Editing an antibody against a STAS/SEC14 domain protein

The surface this antibody covered was a patch of strands near the target's N terminus, bordered by helices and loops and mixing hydrophobic side chains with acidic ones. The target was a STAS/SEC14 domain-containing protein from Pirellulaceae. Every structure and binding outcome here was computed, not measured.

Target: MSFALEFHDNGVFLVFADVVTDEQLLESDEGLYRHTYPEGLQFQLVDLSDVRDFQASHKTMRYLGEKDREFSQANGRQLIVVVAPTHGRANSIVWEVWAQDTSAEDPVLLTKIVDTHDEAFAWLKENGIEIT

Starting antibody Fv: VH: DVQLQESGPSLVKPSQTLSLTCSVTGDDIRGFRWSWIRKFPGNRLEYMGYVLGTHLKSYNPSLKSRISITRDTSKNQYYLDLNSVTTEDTATYYCANGFIYYWGQGTLVTVSA VL: DIVLTQSPATLSVTPGNSVSLSCRASQSVLNGLHWYQQKSHESPRLLIKASSDRASGIPSRFSGSGSGTDFTLSINSVETEDFGMYFCQQGMILDFTFGGGTKLEIK

Predicted complex (target, then binder):
């Protein structure tokens, strides 16, 4: 029932583990946007690899997506990649709905759900983002 | 329940590589983060880093490039290698799960000529 | 690095009395502050996670409070098995950091 933030100069890893709740998602969102990124917030990597049970509501996921869009509209292009292993314990359908709602043809916010970290790094790189 | 147990030498000479094994029982190590922590004389604790899968590793910058954390899923084990040790690396070393809620029993490693 | 300052360094108490241990963070960690107990010759044991969530199997005499930068571990009616070291740990920002510890000892 916890999360951790791994800050980089141009982005952040949101690392979730065990049981993920609405409160943890809301707290992680507050923490990541409170931070000052030396090269700007260009990416979020949401890591669900250690998750055993994903209990987030669709209402909370929609709210967070709206905050992500508002931040990107105000501050510039952002990529959000979710590492949700296909055979893991995270609820992938909730994330698919989130991805569609959040990046609905928005030129300054792109989302992607991948199975592995290598896929996440490749997608960031092909979109011009090098983790610093 | 998950149990972790460290094993390895208790004495290492300066400039050598400190190598430790963590044996994990009660859970499969695949798909999860696994951490190393050490406790210095005088009760100072230091988070050393983690491994996730074969590809993702995150190391405390204070250890620079001296540290390597690896795993062997066929043995359900993960490993710590710390290169070029000095007497300042004398500590009790613990393995732990990714968010360090569960700790092994610890193993004292003394670095001495 | 987030520095955690624990006070007091040593706390002497008669069993049956209540105590409070302090942990202050150099910057906000929201509720991402955890408490561990370590008795002599044992590994650390998680007591409280996320500032106030008691870990499984931990007696109700242990409680945690606080958020942001100021955190407290309270032990109501200290028992003889409670003596040992207590560490706080911030688990919000990697790499994780620990306080210097508070030694709880018999008066």
């Amino acid at each position: 029932m916890s999360f951790a933030l791994e800050f980089h100069d141009n982005g952040v890893f949101l690392v979730f583990a065990d049981v993920v709740t609405d409160e943890q998602l809301l707290e992680s969102d507050e923490g990541l946007y409170r931070h000052t990124y030396p090269e700007g917030l260009q990416f979020q990597l949401v890591d669900l690899s250690d998750v055993r049970d994903f209990q987030a509501s669709h209402k909370t996921m929609r709210y967070l997506g709206e905050k992500d869009r508002e931040f990107s509209q105000a501050n510039g292009r952002q990529l959000i990649v979710v590492v949700a292993p296909t055979h893991g314990r995270a609820n992938s359908i909730v994330w698919e709905v989130w991805a569609q709602d959040t990046s609905a043809e928005d030129p300054v916010l792109l989302t992607k759900i991948v199975d592995t970290h290598d896929e996440a790094f490749a997608w960031l790189k092909e979109n011009g983002i090098e983790i610093t | 329940d998950v149990q972790l147990q460290e094993s390895g030498p208790s004495l290492v000479k300066p400039s050598q590589t400190l190598s430790l094994t963590c044996s994990v029982t009660g859970d499969d190590i695949r798909g999860f983060r696994w951490s190393w922590i050490r406790k210095f004389p005088g009760n100072r604790l230091e988070y050393m880093g983690y491994v996730l899968g074969t590809h993702l590793k995150s190391y405390n910058p204070s250890l620079k490039s001296r540290i390597s954390i690896t795993r062997d899923t066929s043995k359900n084990q993960y490993y710590l290698d710390l290169n070029s040790v000095t007497t300042e690396d004398t500590a009790t070393y613990y393995c732990a799960n990714g968010f360090i809620y569960y700790w092994g029993q610890g193993t004292l490693v003394t670095v001495s000529a | 690095d987030i520095v955690l300052t624990q006070s007091p360094a040593t706390l002497s108490v008669t069993p049956g009395n209540s105590v409070s241990l302090s942990c202050r963070a150099s910057q906000s960690v929201l509720n991402g502050l955890h408490w561990y107990q370590q008795k002599s010759h044992e590994s650390p044991r998680l007591l409280i996670k996320a500032s106030s969530d008691r870990a499984s199997g931990i007696p109700s005499r242990f409680s945690g409070s606080g958020s942001g930068t100021d955190f407290t571990l309270s032990i109501n009616s200290v028992e003889t098995e409670d003596f040992g070291m207590y560490f706080c740990q911030q688990g919000m920002i990697l790499d994780f950091t620990f306080g210097g510890g508070t030694k709880l000892e018999i008066k």

Numbering runs sequentially along each chain. Antibody residues are marked heavy or light, and all others belong to the target. Each mutant was built on the incumbent, the best design so far.

The first mutant combined heavy R33Y, L56H and F99K with light L30Y. Heavy R33 had salt-bridged target D47 and D50, heavy L56 touched H117, heavy F99 covered S2, F3, A4, V15 and A17, and light L30 met E30. For this variant, predicted binding deteriorated. The pose shifted, both bridges vanished and heavy K99 touched only V15, losses that probably outweighed heavy H56 reaching F13, F121 and I131.

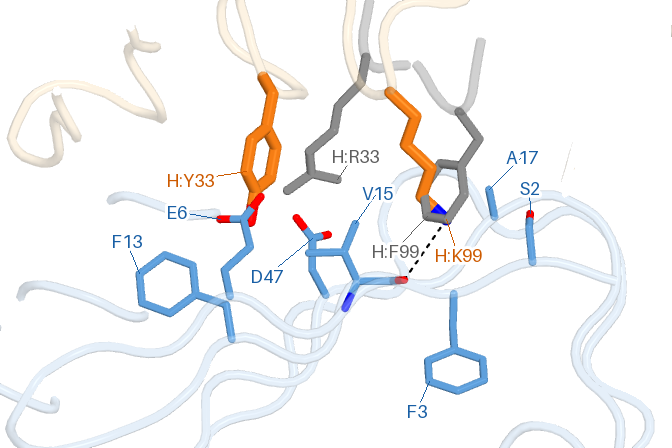
Heavy F99K and R33Y near target S2, F3, E6, V15 and D47, with old side chains gray, new ones orange and target residues blue. Only one of the repeated predictions is pictured each time, with dashes for its possible hydrogen bonds; the text follows the consensus of the predictions, so the two can differ.

Heavy R33L changed the same CDR-H1 arginine, alongside light S28R, where serine had grazed target R34. This variant showed reduced binding in the model. Leucine kept the V15 contact but could not bridge the aspartates, and light R28 brought positive charge close to R34. Either could have hurt.

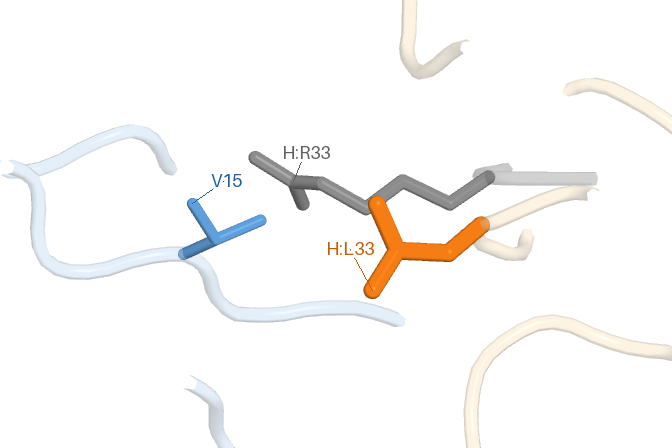
Heavy R33L at target V15, with the old binder laid onto the new pose.

Next came heavy L56K and F99Y with light L30Y and L94N. Besides three sites already described, this altered light L94, which packed on target A4 and E6 and shared a backbone hydrogen bond with L5. The prediction was far looser binding than the incumbent's. No reliable pose emerged, leaving the blame unassigned.

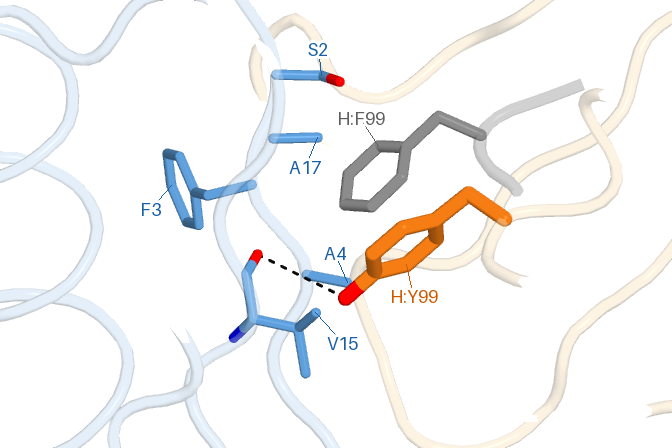
Heavy F99Y beside target S2, F3, A4, V15 and A17.

Light L94E changed that CDR-L3 leucine alone. Introduced into the incumbent, it produced a large predicted loss, with no settled pose. A carboxylate probably sat badly beside the target's small, nonpolar A4 and acidic E6.

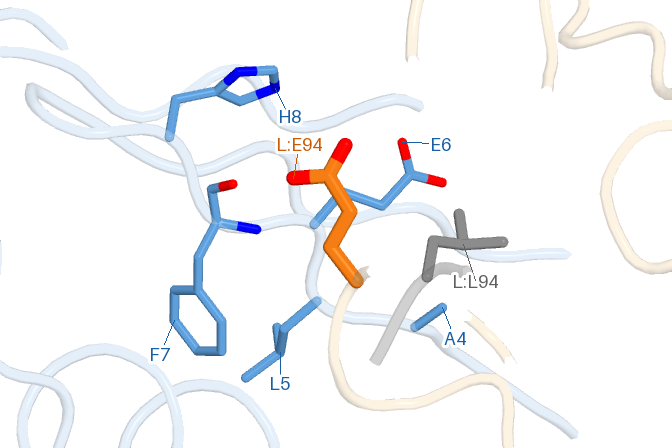
Light L94E beside target A4, L5 and E6.

Heavy F99K was then tested alone, replacing the CDR-H3 ring spread across the target's strands. Carrying it, the antibody was predicted to bind far worse and could not be placed confidently. Lysine likely substituted poorly for a broad hydrophobic ring, though why the first mutant fared less badly with it was unclear.

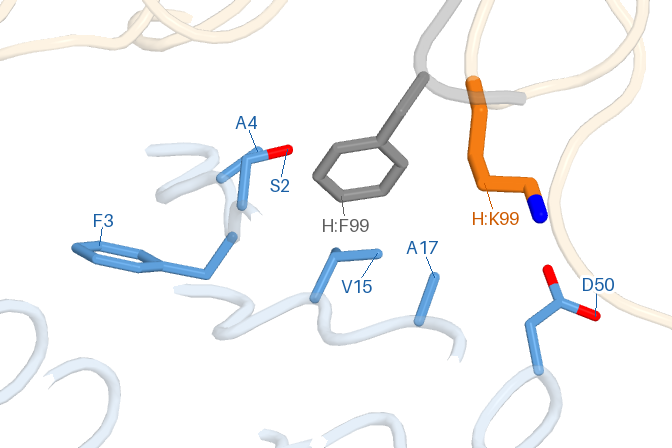
Heavy F99K beside target S2, F3, A4, V15 and A17.

Heavy Y101R and light D53P changed a tyrosine resting on target S2 and an aspartate brushing M1. Per the model, the pair severely impaired recognition. With no dependable pose, the lost ring and the proline's backbone constraint both remained suspects.

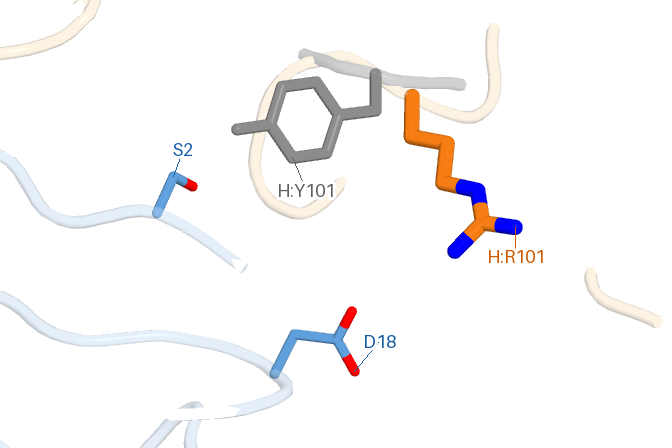
Heavy Y101R near target S2 and D18, with the variant laid onto the earlier pose.

Light D53E lengthened that aspartate, while light F96R replaced a ring packed on target A4. For this variant, predicted binding deteriorated sharply, and the pose was uncertain. Putting a charge against alanine seemed the likelier problem, but neither edit was isolated.

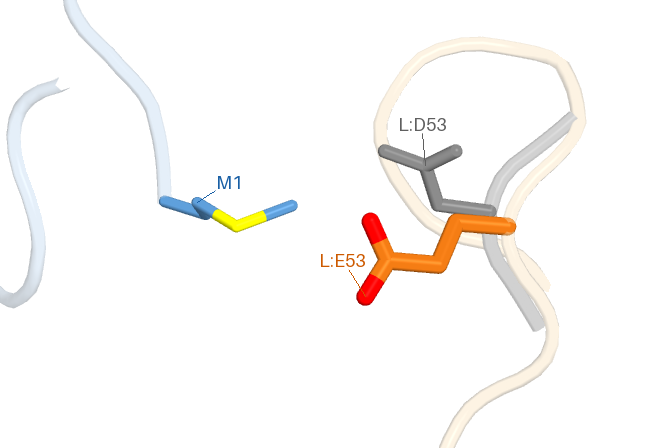
Light D53E near target M1, with the variant laid onto the earlier pose.

Heavy L56T and light F96W shrank the side chain on target H117 and enlarged the one on A4. The variant showed greatly reduced binding in the prediction and no trustworthy pose. Threonine may have covered too little, or tryptophan may have crowded the strand.

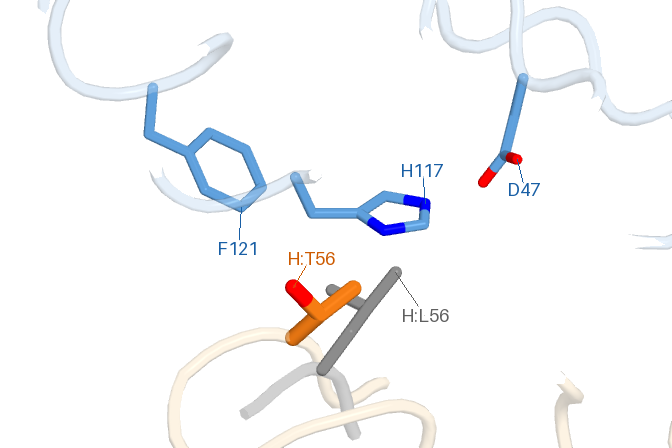
Heavy L56T near target D47, H117 and F121.

The next mutant joined heavy F32Y and Y50H with light L30Y and F96Y. Heavy F32 had packed on target D50 and R52, heavy Y50 hydrogen-bonded to E6, and the light residues touched E30 and A4. It was flagged as probably far looser than the incumbent. No confident structure was available to explain why.

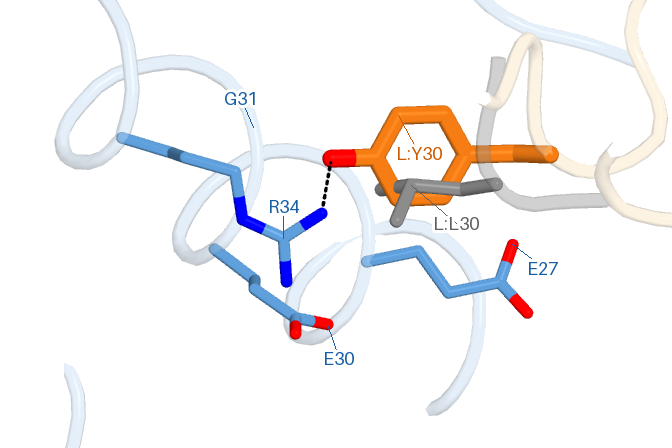
Light L30Y near target E27, E30, G31 and R34.

Heavy L52Q altered a leucine on target S49 and H117, and light M92I a methionine whose backbone hydrogen-bonded to L5. Together they produced a large computed loss in binding, without a clear pose. Added polarity at the first site or branching near the backbone at the second might have been responsible.

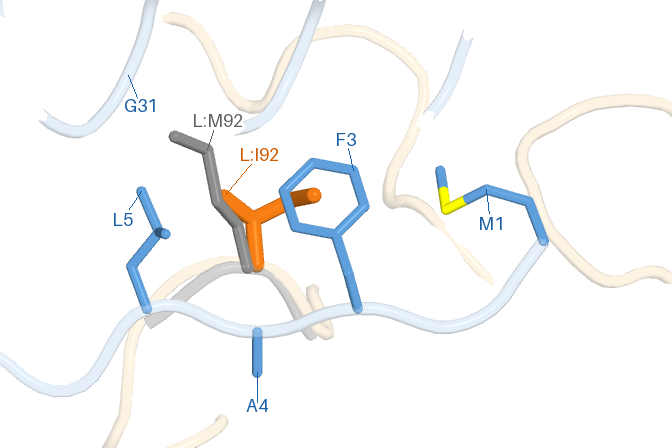
Light M92I beside target F3, A4 and L5.

Heavy R33H came with light S28K, N31D and G91Y. Beyond the bridging arginine and the serine near target R34, these changed an asparagine hydrogen-bonded to E27 and a glycine skimming F3 and A4. Carrying all four, the antibody was expected to bind far worse. Its pose was unresolved, but less positive and more negative charge plausibly suited these acidic neighbors poorly.

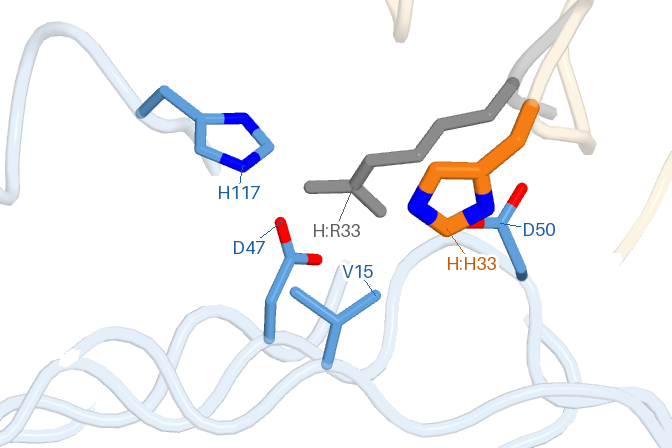
Heavy R33H near target V15, D47 and D50, with the variant laid onto the earlier pose.

Heavy D27W replaced a CDR-H1 aspartate that salt-bridged target R52. Per the model, it probably impaired recognition. Tryptophan found no steady partner, and heavy F32 also lost R52, so the edit apparently gave up contacts without replacing them.

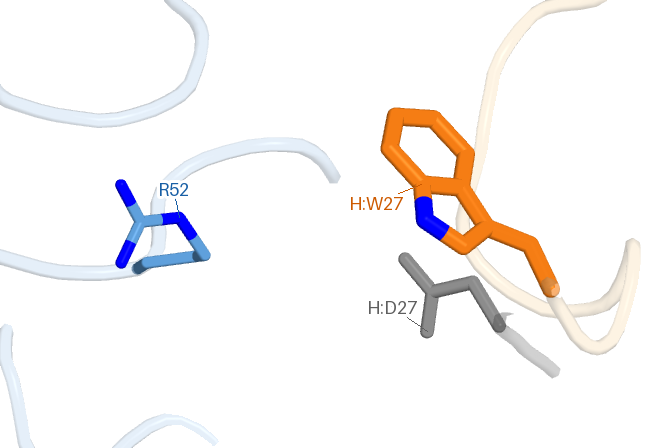
Heavy D27W near target R52.

Heavy D27Q and H55R were combined with light S28W and N31R. The old residues had, respectively, bridged target R52, grazed D118, grazed R34 and hydrogen-bonded to E27. For this variant, binding probably deteriorated greatly. The model offered no firm pose and so no explanation.

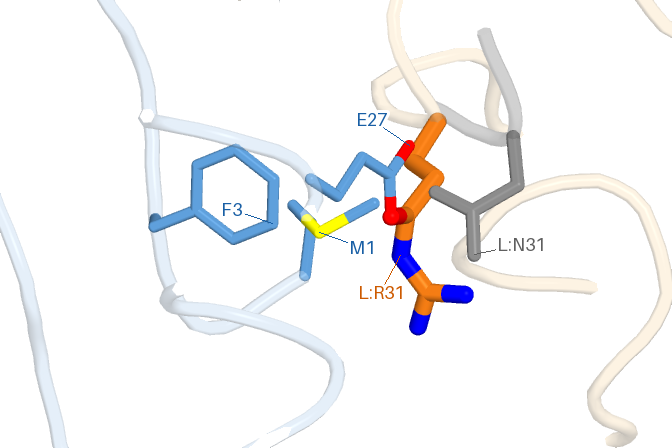
Light N31R near target M1, F3 and E27.

Light M92Y changed the CDR-L3 methionine bonded through its backbone to target L5. The variant showed improved predicted binding and became the incumbent. Tyrosine kept that bond and packed on F3 and L5, probably supplying hydrophobic contact that methionine had not. Heavy S58 gained a hydrogen bond to E6, while heavy D27's bridge to R52 and heavy R33's bond to the D50 backbone disappeared, so neither seemed essential.

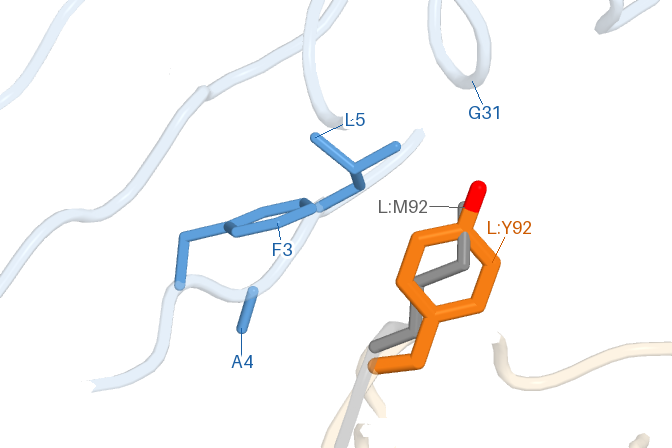
Light M92Y beside target F3, A4, L5 and G31.

On that background came heavy G53I and L56F with light G32Q and D53T. Heavy L56 by then touched target F13, H117 and F121, while the other three had no steady contact. The mutant was flagged as probably tighter than the incumbent, and all four edits were kept. Heavy I53 packed on D118 and F121, and heavy F56 on F13, F121 and I131. Light Q32 packed on S2 and F3 and hydrogen-bonded to the F3 backbone, light T53 grazed M1, and light K49 gained a salt bridge to D18. Filling space at both glycines plausibly helped, though no edit could be credited alone.

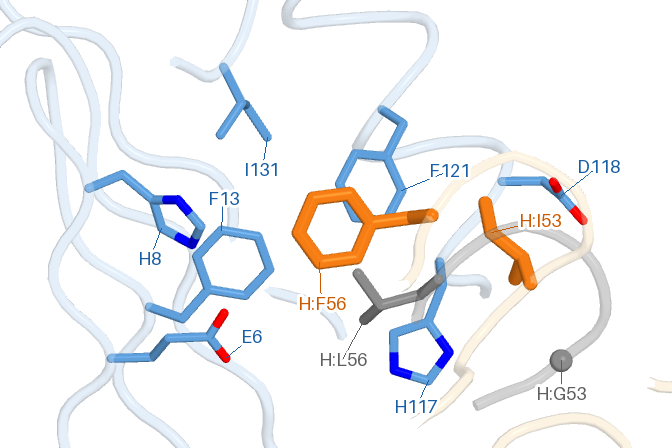
Heavy L56F and G53I near target F13, H117, D118, F121 and I131.

Heavy F32H changed the ring packed on target D50, and light D95P a residue with no steady contact. Introduced into the incumbent, they produced a predicted gain and were carried forward. Histidine hydrogen-bonded to D50, arguably a better match for a carboxylate. Proline still made no steady contact but may have stiffened CDR-L3, so the credit was uncertain.

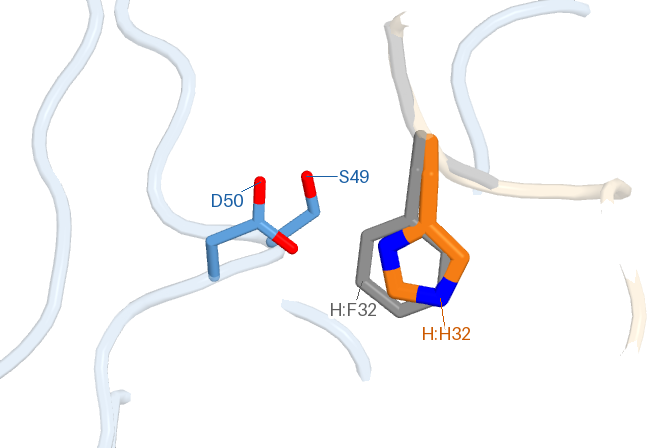
Heavy F32H beside target S49 and D50.

Heavy H32R replaced that hydrogen-bonding histidine, and light T53Y the threonine now resting on target M1. Carrying both, the antibody was predicted to bind like the incumbent, which stayed. Arginine salt-bridged D50 and tyrosine packed on M1, apparently trading existing contacts for comparable ones.

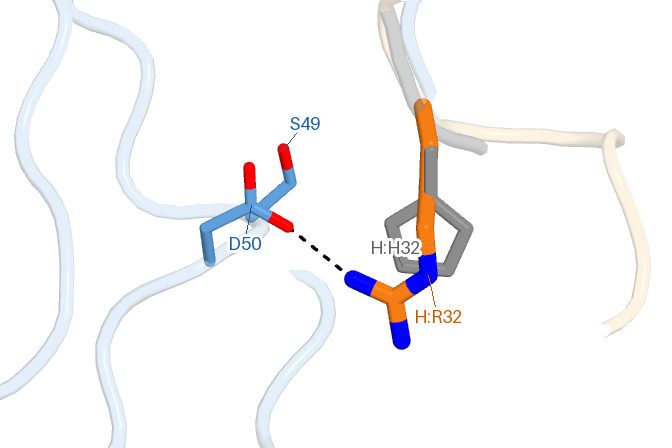
Heavy H32R beside target S49 and D50.

The best design therefore carried heavy F32H, G53I and L56F with light G32Q, D53T, M92Y and D95P. It had a confident modelled interface and far better predicted binding than the start.

Final antibody: VH: DVQLQESGPSLVKPSQTLSLTCSVTGDDIRGHRWSWIRKFPGNRLEYMGYVLITHFKSYNPSLKSRISITRDTSKNQYYLDLNSVTTEDTATYYCANGFIYYWGQGTLVTVSA VL: DIVLTQSPATLSVTPGNSVSLSCRASQSVLNQLHWYQQKSHESPRLLIKASSTRASGIPSRFSGSGSGTDFTLSINSVETEDFGMYFCQQGYILPFTFGGGTKLEIK

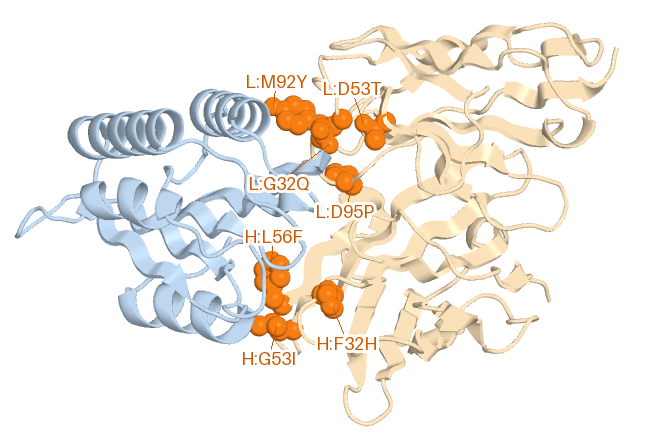
The final complex, with the target pale blue, the antibody pale orange and changed side chains as orange spheres.

The predictions favored hydrophobic cover over the target's strands: phenylalanine at heavy 99, leucine at light 94 and tyrosine at light 92, each supported by a single-edit mutant. Light 92 and 94 also paired with the L5 backbone, while light Q32 bonded to the M1 and F3 backbone and light F96 covered A4. With less direct evidence, they favored nonpolar side chains at heavy 52, 53 and 56 around target F121.

For the acidic residues, the models favored positive or hydrogen-bonding partners: heavy R33 for D47, histidine or arginine at heavy 32 for D50, heavy Y50 and S58 for E6, and light K49 for D18. They argued against lysine at heavy 99, glutamate at light 94 and tryptophan at heavy 27. Replacing heavy R33 or light F96 also looked unwise, although those positions were only ever changed alongside others.